Minibinder design against a fibronectin type-III domain of human neural cell adhesion molecule L1-like protein

The surface that the binder covers on this domain is a stretch of beta strands and the loops beside them. The binder is 74 residues long and lays two helices across it. All structures and binding outcomes described here are computed predictions, not measurements.

Target sequence: QPTFLKVIKVDKDTATLSWGLPKKLNGNLTGYLLQYQIINDTYEIGELNDINITTPSKPSWHLSNLNATTKYKFYLRACTSQGCGKPITEESSTLGEG

Starting binder: SLEARYAMVMRMYEAAQKALQKLIKMADETREEIRQGDPGAAKRLKKIQKVIEKYLAMLQKYAEQLEALRARLQ

Here is the predicted structure of the unmutated complex.
Amino acid sequence: QPTFLKVIKVDKDTATLSWGLPKKLNGNLTGYLLQYQIINDTYEIGELNDINITTPSKPSWHLSNLNATTKYKFYLRACTSQGCGKPITEESSTLGEG
Amino acid sequence: SLEARYAMVMRMYEAAQKALQKLIKMADETREEIRQGDPGAAKRLKKIQKVIEKYLAMLQKYAEQLEALRARLQ
Repeated sequence: QPTFLKVIKVDKDTATLSWGLPKKLNGNLTGYLLQYQIINDTYEIGELNDINITTPSKPSWHLSNLNATTKYKFYLRACTSQGCGKPITEESSTLGEG
Repeated sequence: SLEARYAMVMRMYEAAQKALQKLIKMADETREEIRQGDPGAAKRLKKIQKVIEKYLAMLQKYAEQLEALRARLQ
């Protein structure tokens, strides 16, 4: 899994995440799978959206077209030709309109 | 040796990552200052974000170097 995952910037409809390289890899890193979904205080409620990041050296990703004033959970997995590993997770909320 | 170069670039990556994490914390603190009405905080946040972008570029460069070295080490 990646060494960290942080939301480094948010506004009303975007979020930018940053992460670190995995400490241990089974094979050569080929990229990352970024997943995200809407959550609330009770449970995870939205569909899981998938983003395949095929540039393994990339340390960040910019998400757009998010809902305002909405809490999201993010899952990041490091991937090799053998598949993707366990996720590291982070939560953040977009800002309100206005 | 290739192993020694890999270890050196890995240390450089880790140092840049630590600096980035401090910058992320500073950006979070500056966002709180904006919410509390500090009139200069927005300009400070923009400066911090520019430095964050520089560190993201450094991390990508080091990660590319590590990938190239790993391929040579096989």

At the start, the binder's first helix meets target residues T3, F4, K6, I8 and L21, while its second follows the target from S57 to S60.

The first trial makes the substitution E67L in the second helix, where the glutamate only grazes target P56 and S57. The thing to know about E67L is that it strengthens the predicted interaction with the target. The leucine rests against both residues and reaches target L29, while binder R70 gains contact with target L25. A nonpolar side chain probably suits this leucine- and proline-lined patch better than a charge that is costly to bury. E67L is carried forward.

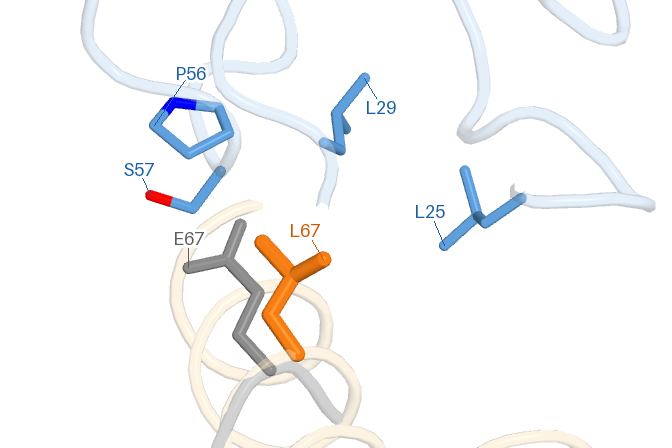
E67L near target L25, L29, P56 and S57, with the old side chain gray, the new one orange and the target's residues blue. Each close-up shows one of several predicted models, with close polar atoms joined by dashes; the text follows the consensus of the predictions, so the two can differ.

Q17W replaces a first-helix glutamine lying against target F4. By the model's reckoning, this variant is a weaker binder than the best design so far. The tryptophan touches target F4 and W19, and binder L66 gains target L21, but binder L56 loses target P59. The large ring may shift how the helices sit, and it is not kept.

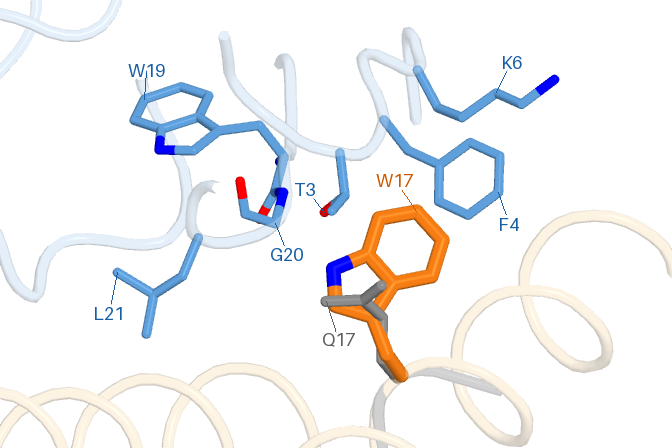
Q17W near target F4, W19 and L21.

The next trial pairs Y13I with Q17V. Y13, also in the first helix, lies against target L21 and hydrogen-bonds to its backbone, while Q17 touches target F4. Once these are introduced, predicted binding becomes much weaker. The valine still meets F4, but the isoleucine hardly reaches L21 and cannot make the hydrogen bond. That loss is a plausible cause, though the valine may contribute. Both are dropped.

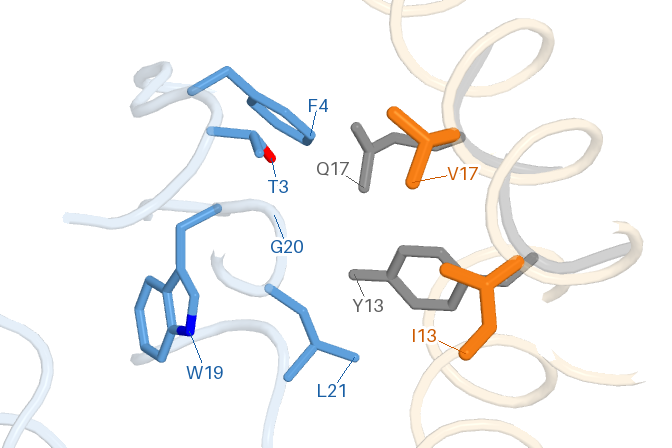
Y13I and Q17V near target F4, G20 and L21.

Y13R changes the same tyrosine, this time with A63Q, at a second-helix alanine that touches target L21 and S57. This variant is predicted to bind more weakly than the best design so far. Both new residues keep their neighbors, and binder Q49 gains a hydrogen bond to the backbone of target I8. However, the bond to L21 disappears and binder L67 loses target L29. The missing tyrosine or crowding by the glutamine could be responsible, and neither substitution stays.

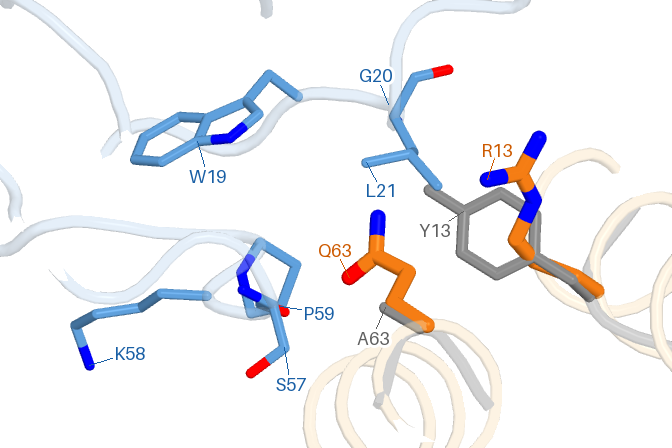
Y13R and A63Q near target L21, S57 and P59.

V51T alters a second-helix valine with no steady target contact. Swapping it in leaves an about equally good binder in the model. The threonine also stays off the target, which likely explains the tolerance, although binder R70 loses its contact with target L25. The valine is retained.

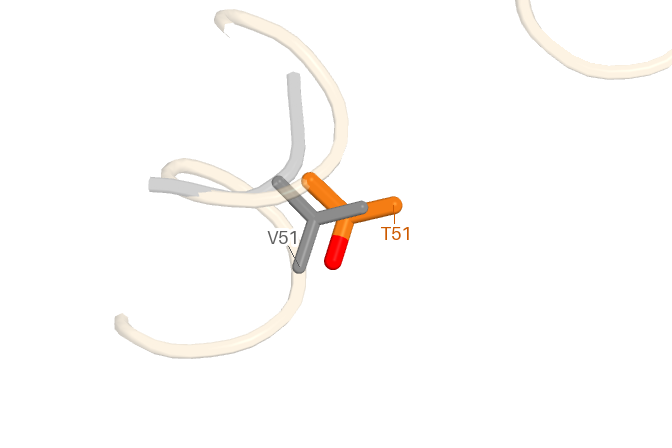
V51T, with no target residue close enough to draw.

E64N and L67T come together in the second helix, where E64 touches target S57 and L67 covers target L29, P56 and S57. The thing to know about this pair is that it greatly weakens the predicted interaction. The model cannot place the binder reliably, so no new contacts can be described. A shorter, more polar residue at 67 may leave the nonpolar patch uncovered, but its effect cannot be separated from that of E64N. Both are discarded.

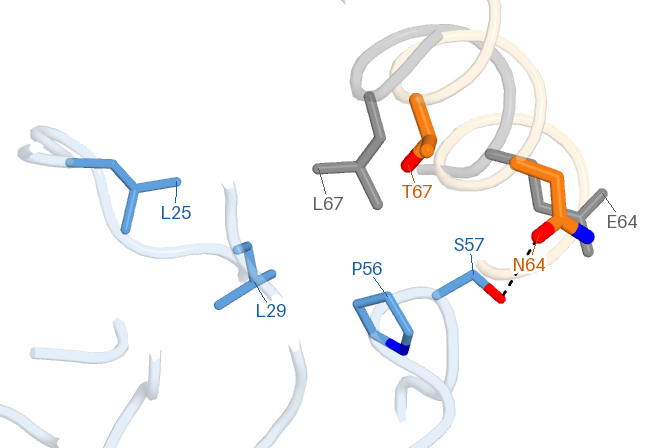
E64N and L67T near target L29, P56 and S57.

Y13W is tried with Q60N. The tyrosine hydrogen-bonds to target L21, and Q60, in the second helix, lies along target S57 and P59. By the model's reckoning, the variant binds far more weakly than the best design so far. The asparagine keeps P59 and hydrogen-bonds to S57, while the tryptophan touches L21 without bonding to it. All three replacements of Y13 lose that bond, which suggests that its hydroxyl matters, though none is tested alone. The pair is set aside.

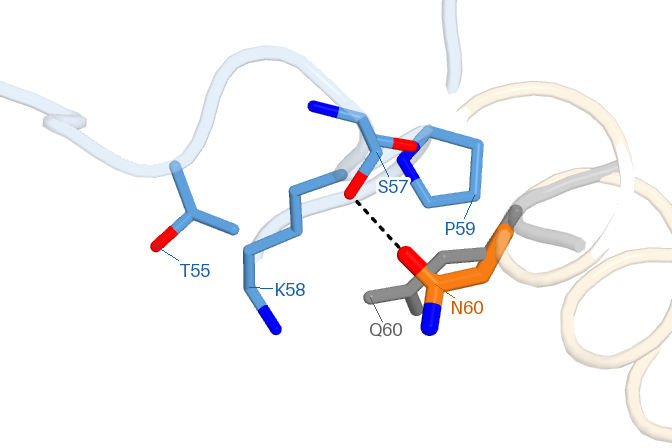
Q60N near target T55, S57 and P59.

L56M and L67Q replace two second-helix leucines, the first against target P59 and S60, the second against target L29, P56 and S57. Once they are introduced, the binder is expected to be much weaker. Its position on the target becomes uncertain. A polar amide at 67 probably suits the patch poorly, and the more flexible methionine may add to the cost. Both leucines stay.

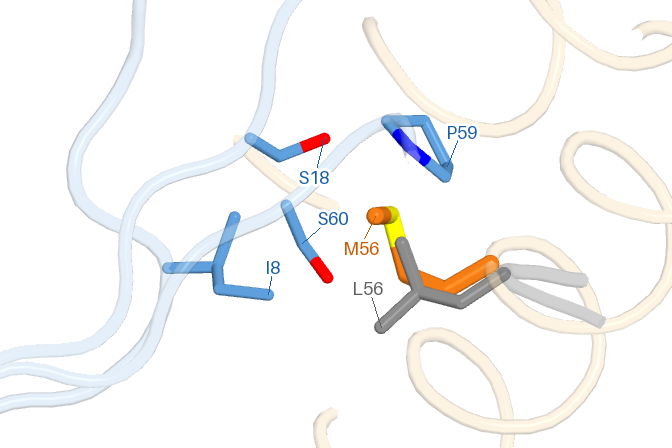
L56M near target I8, P59 and S60.

L67D changes the leucine over target L29, P56 and S57, while Q74S changes the binder's last residue, which just brushes target N28. This variant is a far weaker predicted binder than the best design so far. Again the model finds no dependable placement. A short, charged side chain on the nonpolar patch is the likelier cause, although it is not isolated. Neither is adopted.

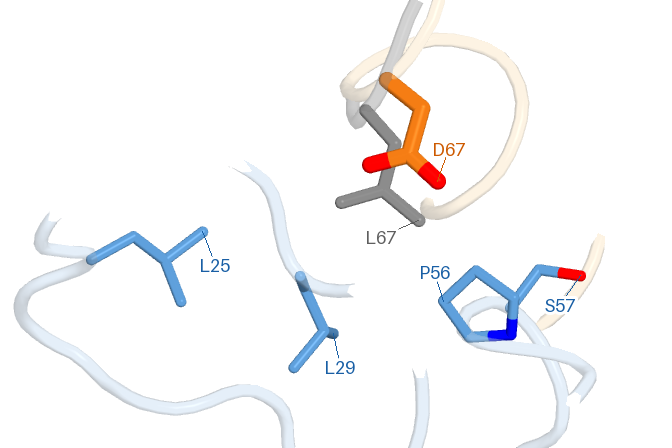
L67D near target L25, L29, P56 and S57.

L56G removes the side chain that rests on target P59 and S60. Swapping it in gives a weaker binder in the prediction. The glycine makes only slight contact with P59. The lost nonpolar surface is a likely reason, and glycine also tends to destabilize helices. L56 remains.

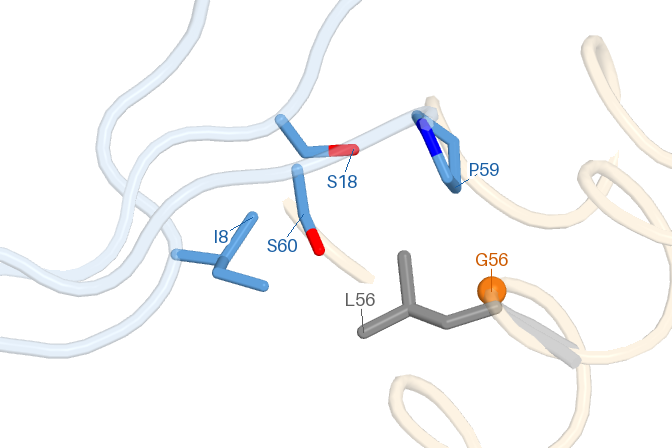
L56G near target I8, P59 and S60.

A63S and L67F alter the alanine beside target L21 and S57 and the leucine over target L29, P56 and S57. The thing to know about them is that they leave the predicted interaction about unchanged. The serine keeps only S57, while the phenylalanine holds the leucine's contacts and adds L21. Binder R70 also gains a hydrogen bond to the backbone of target G27. Position 67 seems to accept another large hydrophobic residue, though a gain and a loss could be canceling. The pair is not carried forward.

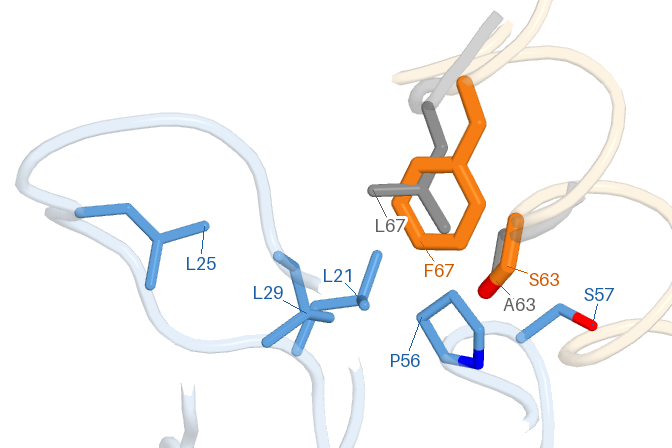
A63S and L67F near target L21, L29, P56 and S57.

R31W replaces a first-helix arginine that hydrogen-bonds to the backbone of target I8. By the model's reckoning, the variant binds about as well as the best design so far. The tryptophan gives up the bond and leans on target L95, perhaps trading one contact for another of similar worth. The arginine stays.

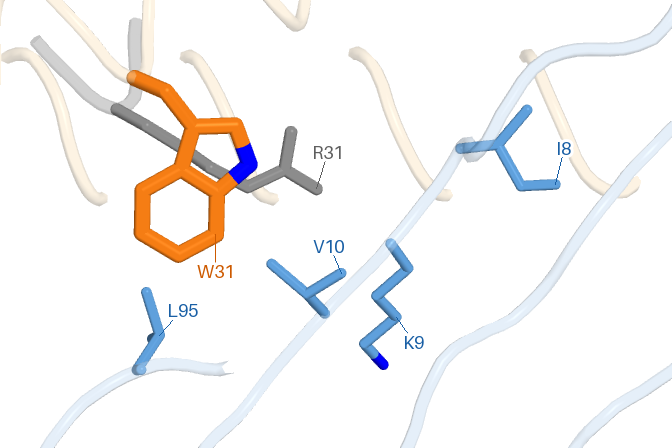
R31W near target I8, K9 and L95.

Q21R and A63H change a first-helix glutamine that skims target F4 and the alanine against target L21 and S57. Once they are introduced, modelled binding becomes much weaker. No trustworthy arrangement of the complex emerges. Position 63 may have little room, since serine is tolerated there while glutamine and histidine appear in weaker variants, but each comes with a second substitution. Both changes are dropped.

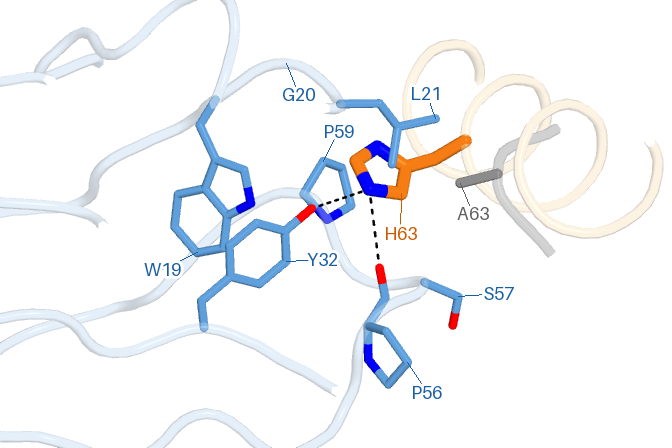
A63H near target L21, S57 and P59.

L66I and R70H lie toward the end of the second helix. L66 scarcely touches target L21, and R70 rests on target L25 and hydrogen-bonds to its backbone. This variant is predicted to be a stronger binder than the best design so far. The isoleucine settles against L21, and the histidine preserves both interactions with L25. Closer packing on L21 could explain the gain, but the histidine may contribute too. Both are carried forward.

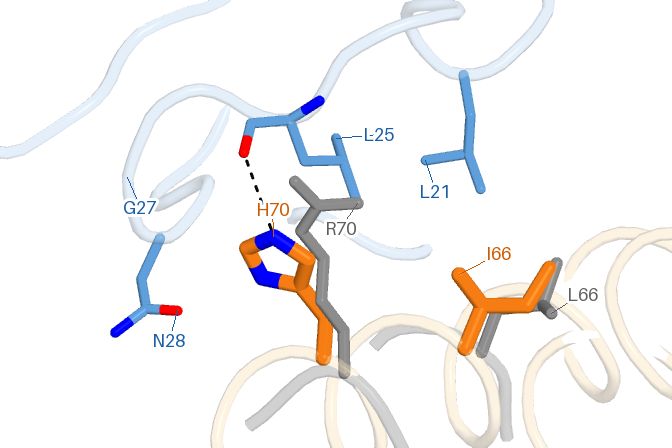
L66I and R70H near target L21, L25 and G27.

L56Y again replaces the leucine against target P59 and S60. Swapping it in leaves a much weaker predicted binder. The tyrosine keeps those contacts and adds target I8 and S18. Meanwhile, binder Q17 loses its hydrogen bond to target T3, binder R31 loses its bond to I8, and binder Q21 leaves target F4. The bulky ring probably pries the first helix away, so the leucine is kept.

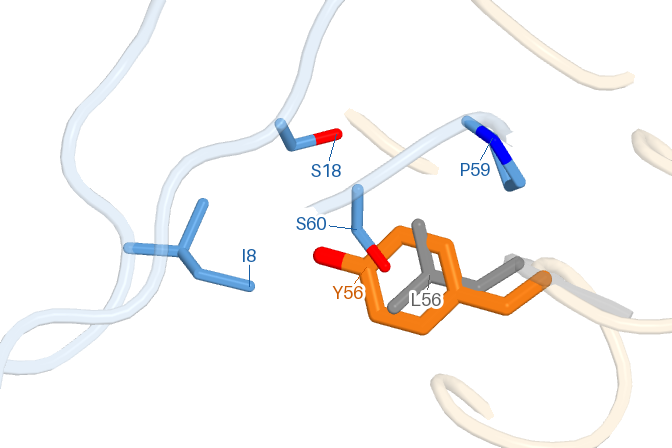
L56Y near target I8, S18, P59 and S60.

E14D changes a first-helix residue with no steady target contact, and Q49M changes a second-helix residue that grazes target K9. The thing to know about this pair is that it strengthens the computed interaction. The aspartate stays off the target, while the methionine lies against target I8. Binder I52 and L56 join it there, and binder L59 gains target P59, although binder Q17 loses its bond to target T3. A hydrophobic cluster around I8 is the likely reason, but neither substitution is tested alone. Both are carried forward.

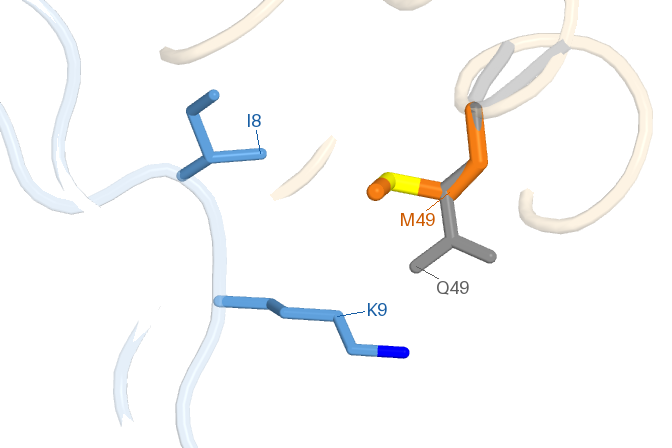
Q49M near target I8 and K9.

K47R and M58R alter second-helix residues that lack steady target contacts. By the model's reckoning, the variant is about as good a binder as the best design so far. Neither arginine engages the target, which probably explains the result, and neither is kept.

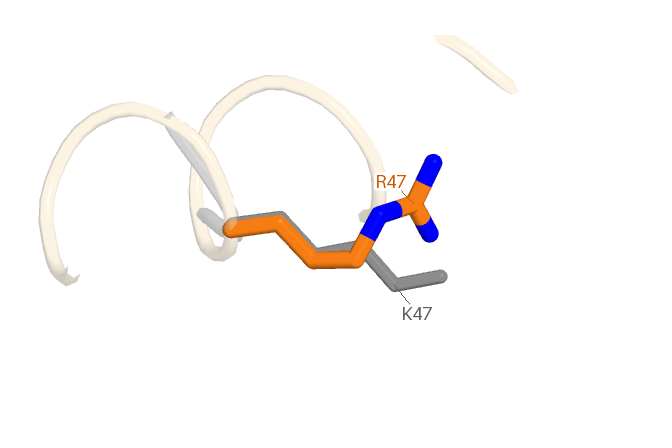
K47R, with no target residue close enough to draw.

The best design overall carries E14D, Q49M, L66I, E67L and R70H. It is predicted to bind far better than the starting binder, and its interface is modelled with confidence.

Final binder: SLEARYAMVMRMYDAAQKALQKLIKMADETREEIRQGDPGAAKRLKKIMKVIEKYLAMLQKYAEQILALHARLQ

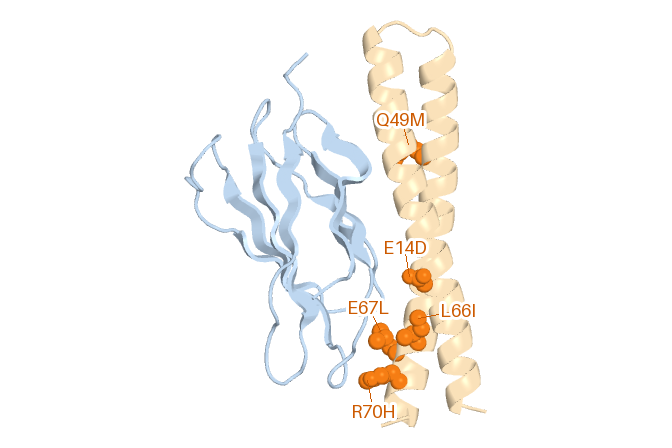
The whole final complex, with the target pale blue, the binder pale orange and the side chains that differ from the start as orange spheres.

For this target, the predictions favor hydrophobic side chains along the binder's second helix. Position 67 needs leucine, or possibly phenylalanine, over target L29, P56 and S57. Position 56 favors leucine against target I8, P59 and S60, with M49 and I52 completing the cluster on I8. Around target L21 and L25, the favored binder residues are Y13 and H70, both hydrogen-bonded to the backbone, along with I66 and a small residue at 63. Binder Q17 and Q21 cover target F4, while binder L59, Q60 and E64 line the loop carrying target S57 and P59.

The predictions argue against polar or charged residues at binder position 67, glycine or tyrosine at 56, and tryptophan at 17. Less firmly, because the evidence comes from paired substitutions, they discourage replacing Y13 or putting a large side chain at 63. The substitutions tried at binder positions 31, 47, 51 and 58 make little difference to predicted binding.